Interviewer: The target is a YceI family protein from Acetobacter, with this sequence: MKRYFFALSLIGLIVSPNAFGASPNADKFWVSDPVGTWMEISFSHSNLFMNTSTIPNCIATLHTHGEALETAQLDISCAPGSLWSHSTLFSRTLKGPGFFNVDPGSVIYFKSTNIRPKGKDEYKVTGDLKMNSVTRSVTLGMTASKIVPWEAVQFRSFTLNGNVDRKNYGMTFQEPKELENDPLFGNSWDIKFTVEVTDKPNASEFTQPSVQE

The starting minibinder is: DDDDDDDDDDDDDKRKQEFLDQIKDLLQDMVDEGGGDDDKLNDNSIQFLKYIEKKLGPFDDDTQDLIDALMQ

Computed backbone of the complex, before any changes:
């Protein structure tokens, strides 16, 4: 009861300074910096190419309950239509039929369901990965940075790494038999999310001076 | 364990042709869209096409014409 605090502040129960002051366990909402947040897909089956494609248009949110990440909620959304690689034709293939088959509503979405510590600054993150309109549960390895203060803003970054079988997401593009031993794309893809979040409700403060004022 | 995979040659030929047709369609789209960096075959795309040709044999004349039109 809110008015109960009013009556109690008379004295010592008050005692509990934690009841009056900023709580280190308070809910905290973090938003992504678009420049520092992206996805990568790596195709480790061929030595002939730089086998990484980048999806730069990603947004992330992190909701924390104190300093521990075990109770946090991490959401990442990426636009597969922004995919690029060092090969323009490779990029067009990945955005086409049998892969992402991109349209304006296409989205890659990761929503965490469980975060578990596995070492210093290392976690396993289980969550629902939606890709090509198909959702599957996956577990990713996460490395978390320390919280970095900069000009009255706190920053934190994460990398999340995992492996998916693209066919589990309805990506049915079939490479010819001649490529089975040395595929261009393969079926087992390494995925990586790079995420940078800040604790200020201003997603553009580095690029819009009026926000800093 | 049956050796049914040995009887899949027609499916393998269809899979190969479907792959080549998709590459051709993507090249045609690049020609039709004309303009911007996505409309040109960069060096890595040329390597991609050369690898395909090495593995699958020469492209058909229409596909080669599209490749030639996209090269600078």
């Amino acid at each position: 009861m809110k008015r109960y605090f009013f009556a109690l502040s008379l004295i010592g129960l008050i005692v509990s300074p934690n009841a009056f002051g900023a709580s280190p366990n308070a809910d905290k909402f973090w938003v992504s910096d678009p420049v520092g947040t992206w996805m990568e897909i790596s195709f480790s089956h061929s030595n002939l190419f730089m086998n990484t494609s980048t999806i730069p248009n990603c947004i992330a949110t992190l909701h924390t309950h104190g300093e521990a990440l075990e109770t946090a909620q991490l959401d990442i959304s990426c636009a597969p239509g922004s995919l690029w690689s060092h090969s323009t034709l490779f990029s067009r293939t990945l955005k086409g039929p049998g892969f992402f088959n991109v349209d304006p509503g296409s989205v890659i979405y990761f929503k965490s369901t469980n975060i578990r510590p596995k070492g210093k600054d290392e976690y396993k993150v289980t969550g629902d990965l939606k890709m090509n309109s198909v959702t599957r549960s996956v577990t990713l390895g996460m490395t978390a940075s320390k919280i970095v203060p900069w000009e009255a803003v706190q920053f934190r970054s994460f990398t999340l790494n995992g492996n998916v079988d693209r066919k589990n997401y309805g990506m049915t593009f079939q490479e010819p038999k001649e490529l089975e031993n040395d595929p261009l794309f393969g079926n087992s893809w390494d995925i990586k999310f790079t995420v940078e979040v800040t604790d200020k409700p201003n997603a553009s403060e580095f690029t819009q001076p009026s926000v800093q004022e | 364990d049956d050796d049914d995979d040995d009887d899949d040659d027609d499916d393998d030929d269809k899979r190969k042709q479907e792959f080549l047709d998709q590459i051709k369609d993507l090249l045609q789209d690049m020609v039709d869209e004309g303009g911007g960096d996505d409309d040109k075959l960069n060096d890595n795309s040329i390597q991609f096409l050369k690898y395909i040709e090495k593995k699958l044999g020469p492209f058909d004349d229409d596909t080669q014409d599209l490749i030639d039109a996209l090269m600078q």

Designer: All the structures and binding outcomes here are predicted rather than measured.

Interviewer: What does M30->R + E33->A do to the binder?

Designer: The pair is predicted to be harmful, so the starting design remains the parent. Binder M30 lies against target R92, and E33 forms a salt bridge with it. Alanine loses that bridge, while the new arginine, despite hydrogen bonding to target T88, puts a positive charge beside R92. Trading attraction for repulsion probably hurts, though neither mutation is isolated.

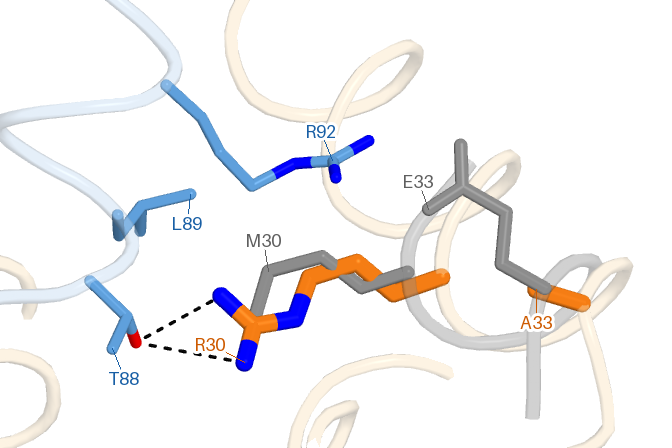
M30->R + E33->A near target T88, L89 and R92, with old side chains in gray, new ones in orange and target residues in blue. The close-ups each come from a single predicted structure, whose polar contacts are dashed; the text goes by what most predictions agree on, which may be fewer bonds.

Interviewer: How about S45->L, in the second helix?

Designer: Predicted affinity decreases. The serine hydrogen bonds to target S87 and T88 and to the backbone of T88 and L89. Leucine touches L89, but its side chain cannot make those bonds, and binder K40 and N44 lose hydrogen bonds too. The site seems to need a small polar group, and serine stays.

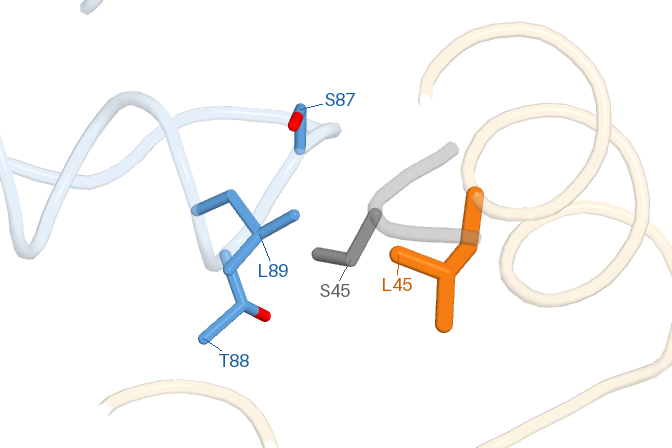
S45->L beside target S87, T88 and L89.

Interviewer: And N42->D, in the loop before that helix?

Designer: It is predicted to be helpful and becomes the parent. Asparagine hydrogen bonds to the backbone of target H86. Aspartate instead rests against S87 and bonds to both the backbone and side chain of T88. A carboxylate suits the exposed amides at the start of a helix, where T88 sits. That may outweigh the losses elsewhere, which include binder D39's salt bridge to target R92.

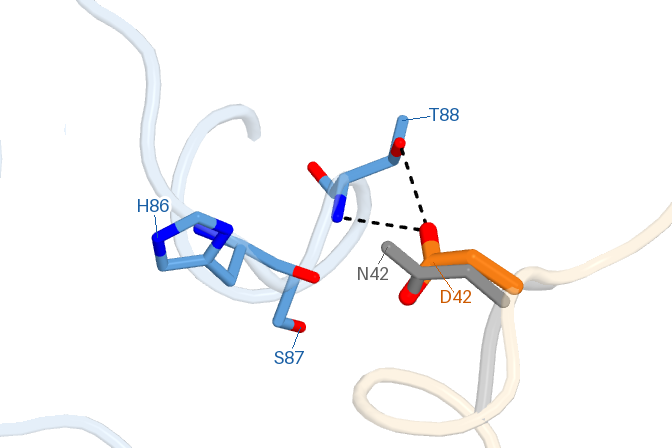
N42->D with target H86, S87 and T88.

Interviewer: What happens with L49->F + L56->I?

Designer: Predicted affinity decreases, and both leucines stay. These second-helix positions keep their partners: target L89 for 49, and P176 and E178 for 56. However, binder L27 and F48 lose touch with L89, even as contacts appear elsewhere. The larger ring may disturb its neighbours, but the isoleucine could also contribute.

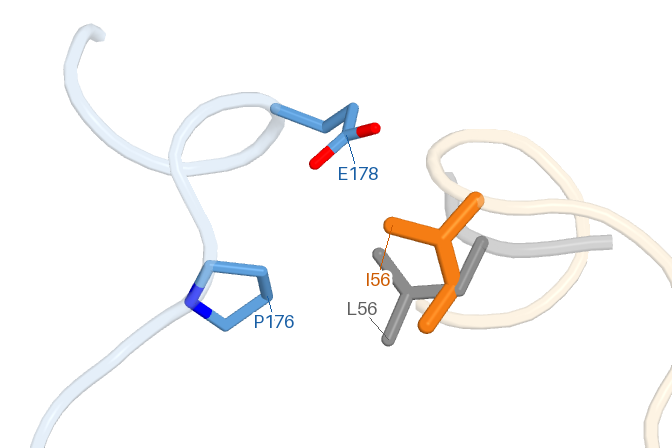
L56->I next to target P176 and E178.

Interviewer: What about N44->Y, early in the second helix?

Designer: It is predicted to be harmless, with no gain, so the parent stands. Asparagine touches target H86 and S87 and hydrogen bonds to the H86 backbone. Tyrosine gives up the bond but also reaches target F49, perhaps an even trade.

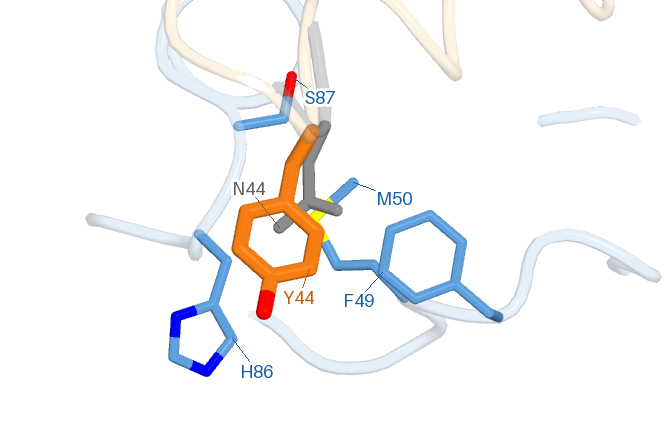
N44->Y among target F49, M50, H86 and S87.

Interviewer: And Q22->E + N44->Q?

Designer: Predicted affinity is about the same, and neither is kept. In the first helix, glutamate stays against target P97 and F173 but loses glutamine's hydrogen bond to the P97 backbone. Binder Q44 likewise stays against target H86 and S87 without the backbone bond. Neither bond looks essential.

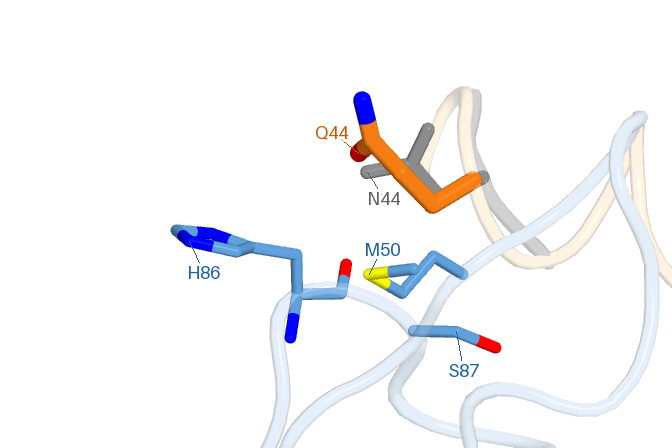
N44->Q with target M50, H86 and S87.

Interviewer: What does N44->D do alone?

Designer: This variant is predicted to be harmless too, leaving the parent in place. Aspartate still touches target H86 and S87 and again lacks the backbone bond. The position appears tolerant of both size and charge.

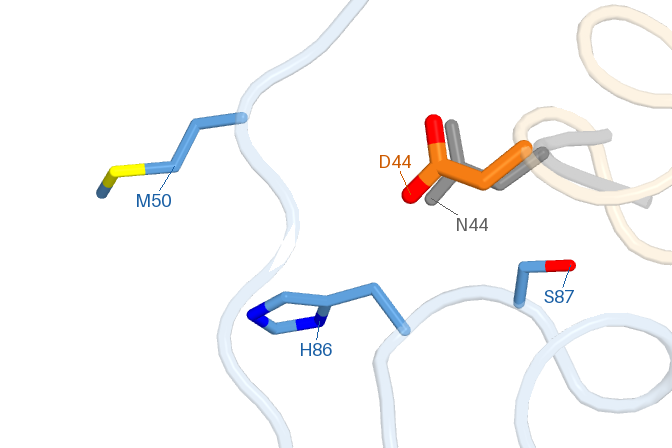
N44->D near target M50, H86 and S87.

Interviewer: How does I23->R + S45->E fare?

Designer: Predicted affinity decreases sharply, and the variant is dropped. The binder cannot be placed reliably on the target, so there are no new contacts to interpret. In the parent, first-helix I23 only grazes target T93, while S45 bonds to target S87 and the T88 and L89 backbone. A long, charged residue at 45 plausibly disrupts that close fit, consistent with the leucine result, but the arginine may share the blame.

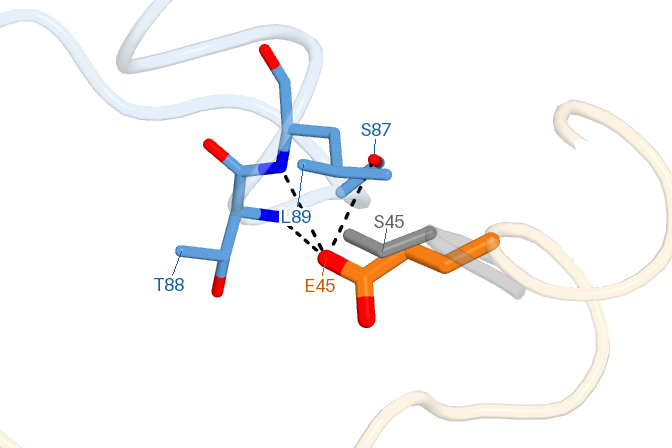
S45->E with target S87, T88 and L89.

Interviewer: What about L49->Y + K55->R?

Designer: Together they are predicted to be harmful, so the parent is unchanged. Late in the second helix, arginine keeps lysine's contact with target L179, hydrogen bonds to the E178 backbone and forms a salt bridge with D182. Tyrosine, though, scarcely reaches target L89, which leucine sits against. Both variants with an aromatic residue at 49 do worse, suggesting that leucine fits better, although each carries another mutation.

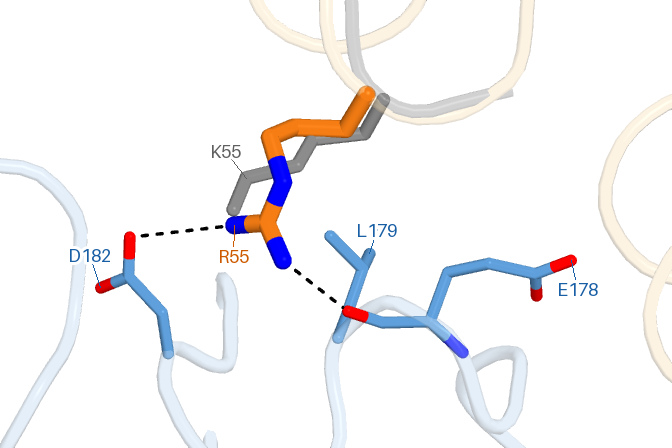
K55->R beside target E178, L179 and D182.

Interviewer: And K55->Q by itself?

Designer: Predicted affinity holds steady, and lysine stays. Glutamine still leans on target L179, while binder Q47 loses contact with target F49. The positive charge at 55 seems dispensable.

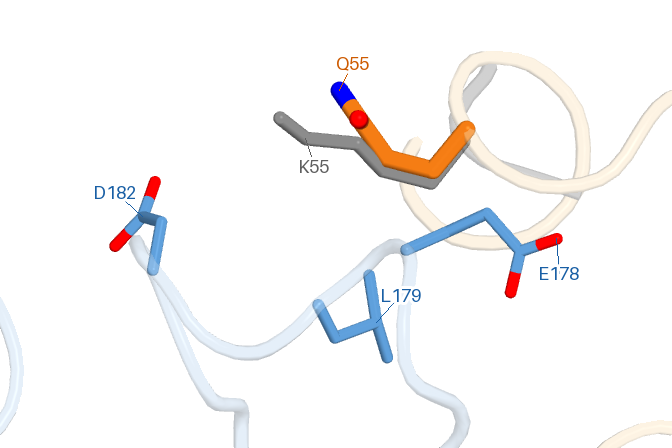
K55->Q near target E178, L179 and D182.

Interviewer: What comes of Q22->S + N44->G?

Designer: Predicted affinity increases, making this the new parent. Serine loses the bond to the target's P97 backbone and only brushes F173. Glycine loses the bond to the H86 backbone and just skims target F49, M50, H86 and S87. Elsewhere, binder K16 gains a salt bridge with target E178, and the binder's S45 backbone bonds to target S87. Smaller residues may let the helices settle differently, but the local contacts don't explain the gain, and neither mutation can be credited alone.

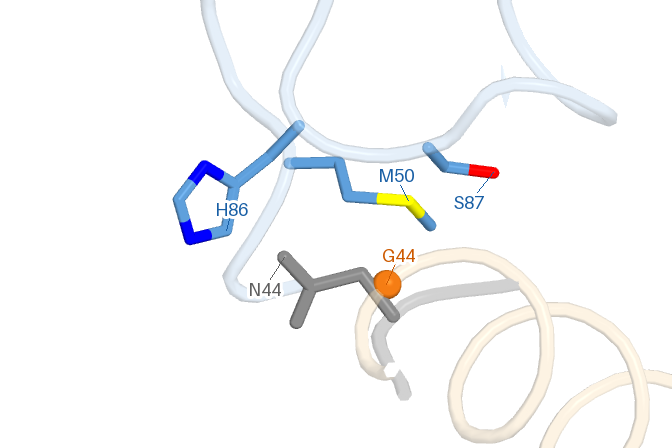
N44->G next to target M50, H86 and S87.

Interviewer: From there, what does S22->T + Q47->R do?

Designer: The pair is predicted to be harmless but isn't carried forward. Threonine makes fuller contact with target F173, and second-helix arginine lies against target F49 as glutamine does. Either long side chain can presumably offer that ring a similar surface.

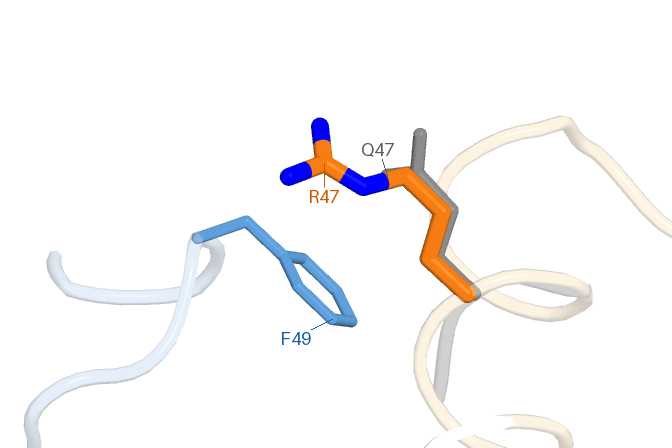
Q47->R beside target F49.

Interviewer: And L26->V + F48->M?

Designer: This variant is predicted to be helpful and takes over as parent. First-helix valine keeps leucine's contacts with target L89, R92 and T93. Second-helix methionine keeps phenylalanine's contacts with target L89, F90, L184 and F185, losing M50. Binder S22, I23 and M30 now settle against target F173, L89 and T88, respectively, although the binder's K16 and K55 salt bridges and S45 backbone bond disappear. A smaller residue and a more flexible one may fit this hydrophobic surface better, but their effects can't be separated.

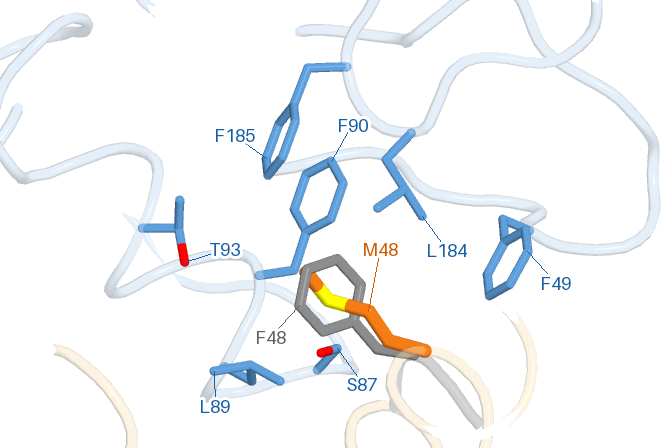
F48->M among target F49, S87, L89, F90, T93, L184 and F185.

Interviewer: What about E33->Q, in the first helix?

Designer: Predicted affinity is essentially unchanged, so glutamate stays. Its salt bridge with target R92 becomes a hydrogen bond, and the binder's S45 backbone bonds to target S87 again. A neutral polar partner appears sufficient for R92.

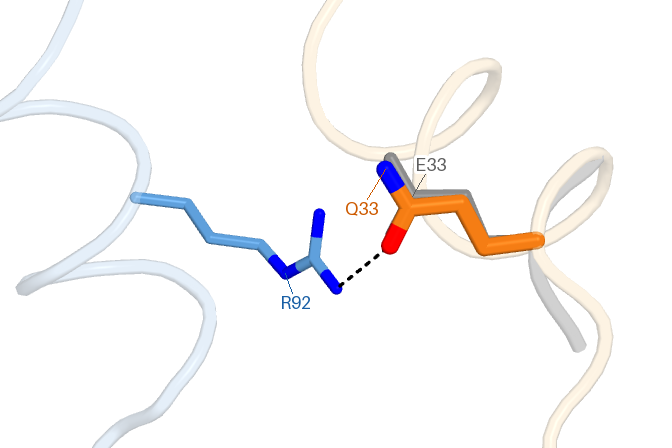
E33->Q with target R92.

Interviewer: How does R15->L + K55->E turn out?

Designer: It is predicted to be harmless, and the parent stands. First-helix R15 runs along target Q174 through K177 and hydrogen bonds to the E175 backbone, whereas leucine touches only Q174 and P176. Glutamate at 55 still contacts target L179 despite the reversed charge. Nonpolar contact may matter more than charge at these positions.

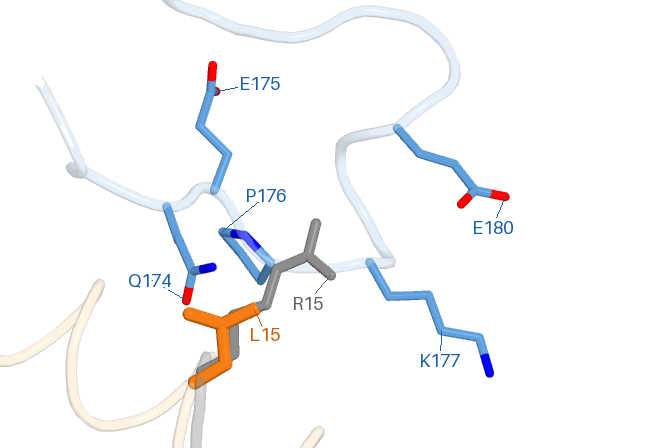
R15->L near target Q174, E175, P176, K177 and E180.

Interviewer: And E33->D?

Designer: Predicted affinity stays level, and the mutation isn't kept. The shorter aspartate preserves the salt bridge with target R92, whose flexible side chain can probably accommodate either length.

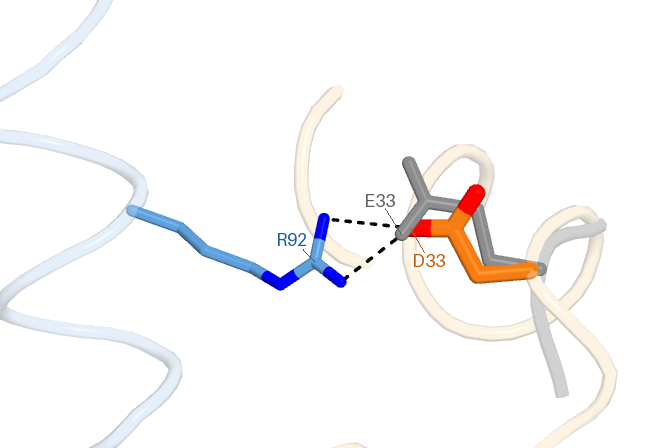
E33->D beside target R92.

Interviewer: Which design is best overall?

Designer: The one carrying Q22->S + L26->V + N42->D + N44->G + F48->M, whose predicted affinity is far higher than the starting design's, with a confidently modelled interface. Its sequence is: DDDDDDDDDDDDDKRKQEFLDSIKDVLQDMVDEGGGDDDKLDDGSIQMLKYIEKKLGPFDDDTQDLIDALMQ

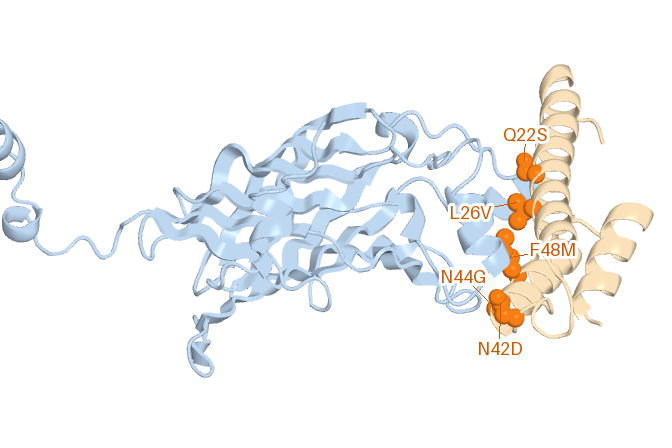
The whole final complex, with the target in pale blue, the binder in pale orange and side chains that differ from the start as orange spheres.

Interviewer: So what does this target want from a binder?

Designer: The predictions favor a short-range polar anchor beside a broad hydrophobic face. The anchor is aspartate at binder position 42 and serine at 45, hydrogen bonding around target S87 to L89. Binder I23, V26, L27, M30, M48 and L49 surround target L89 with aliphatic side chains, and M48 extends to F90, L184 and F185. Binder F19, Y51, I52 and L56 cover the neighbouring surface around target P176, L179 and L184, with Y51 also hydrogen bonding to D182, though F19, Y51 and I52 are never varied.

They also favor an acidic or neutral polar residue at binder 33, facing target R92, and small residues at 22 and 44 in combination. Binder positions 15, 47 and 55 look tolerant. They argue against a larger side chain at 45 and, less certainly because the evidence comes from paired mutations, against aromatics at 49, arginine at 23 and positive charge beside target R92.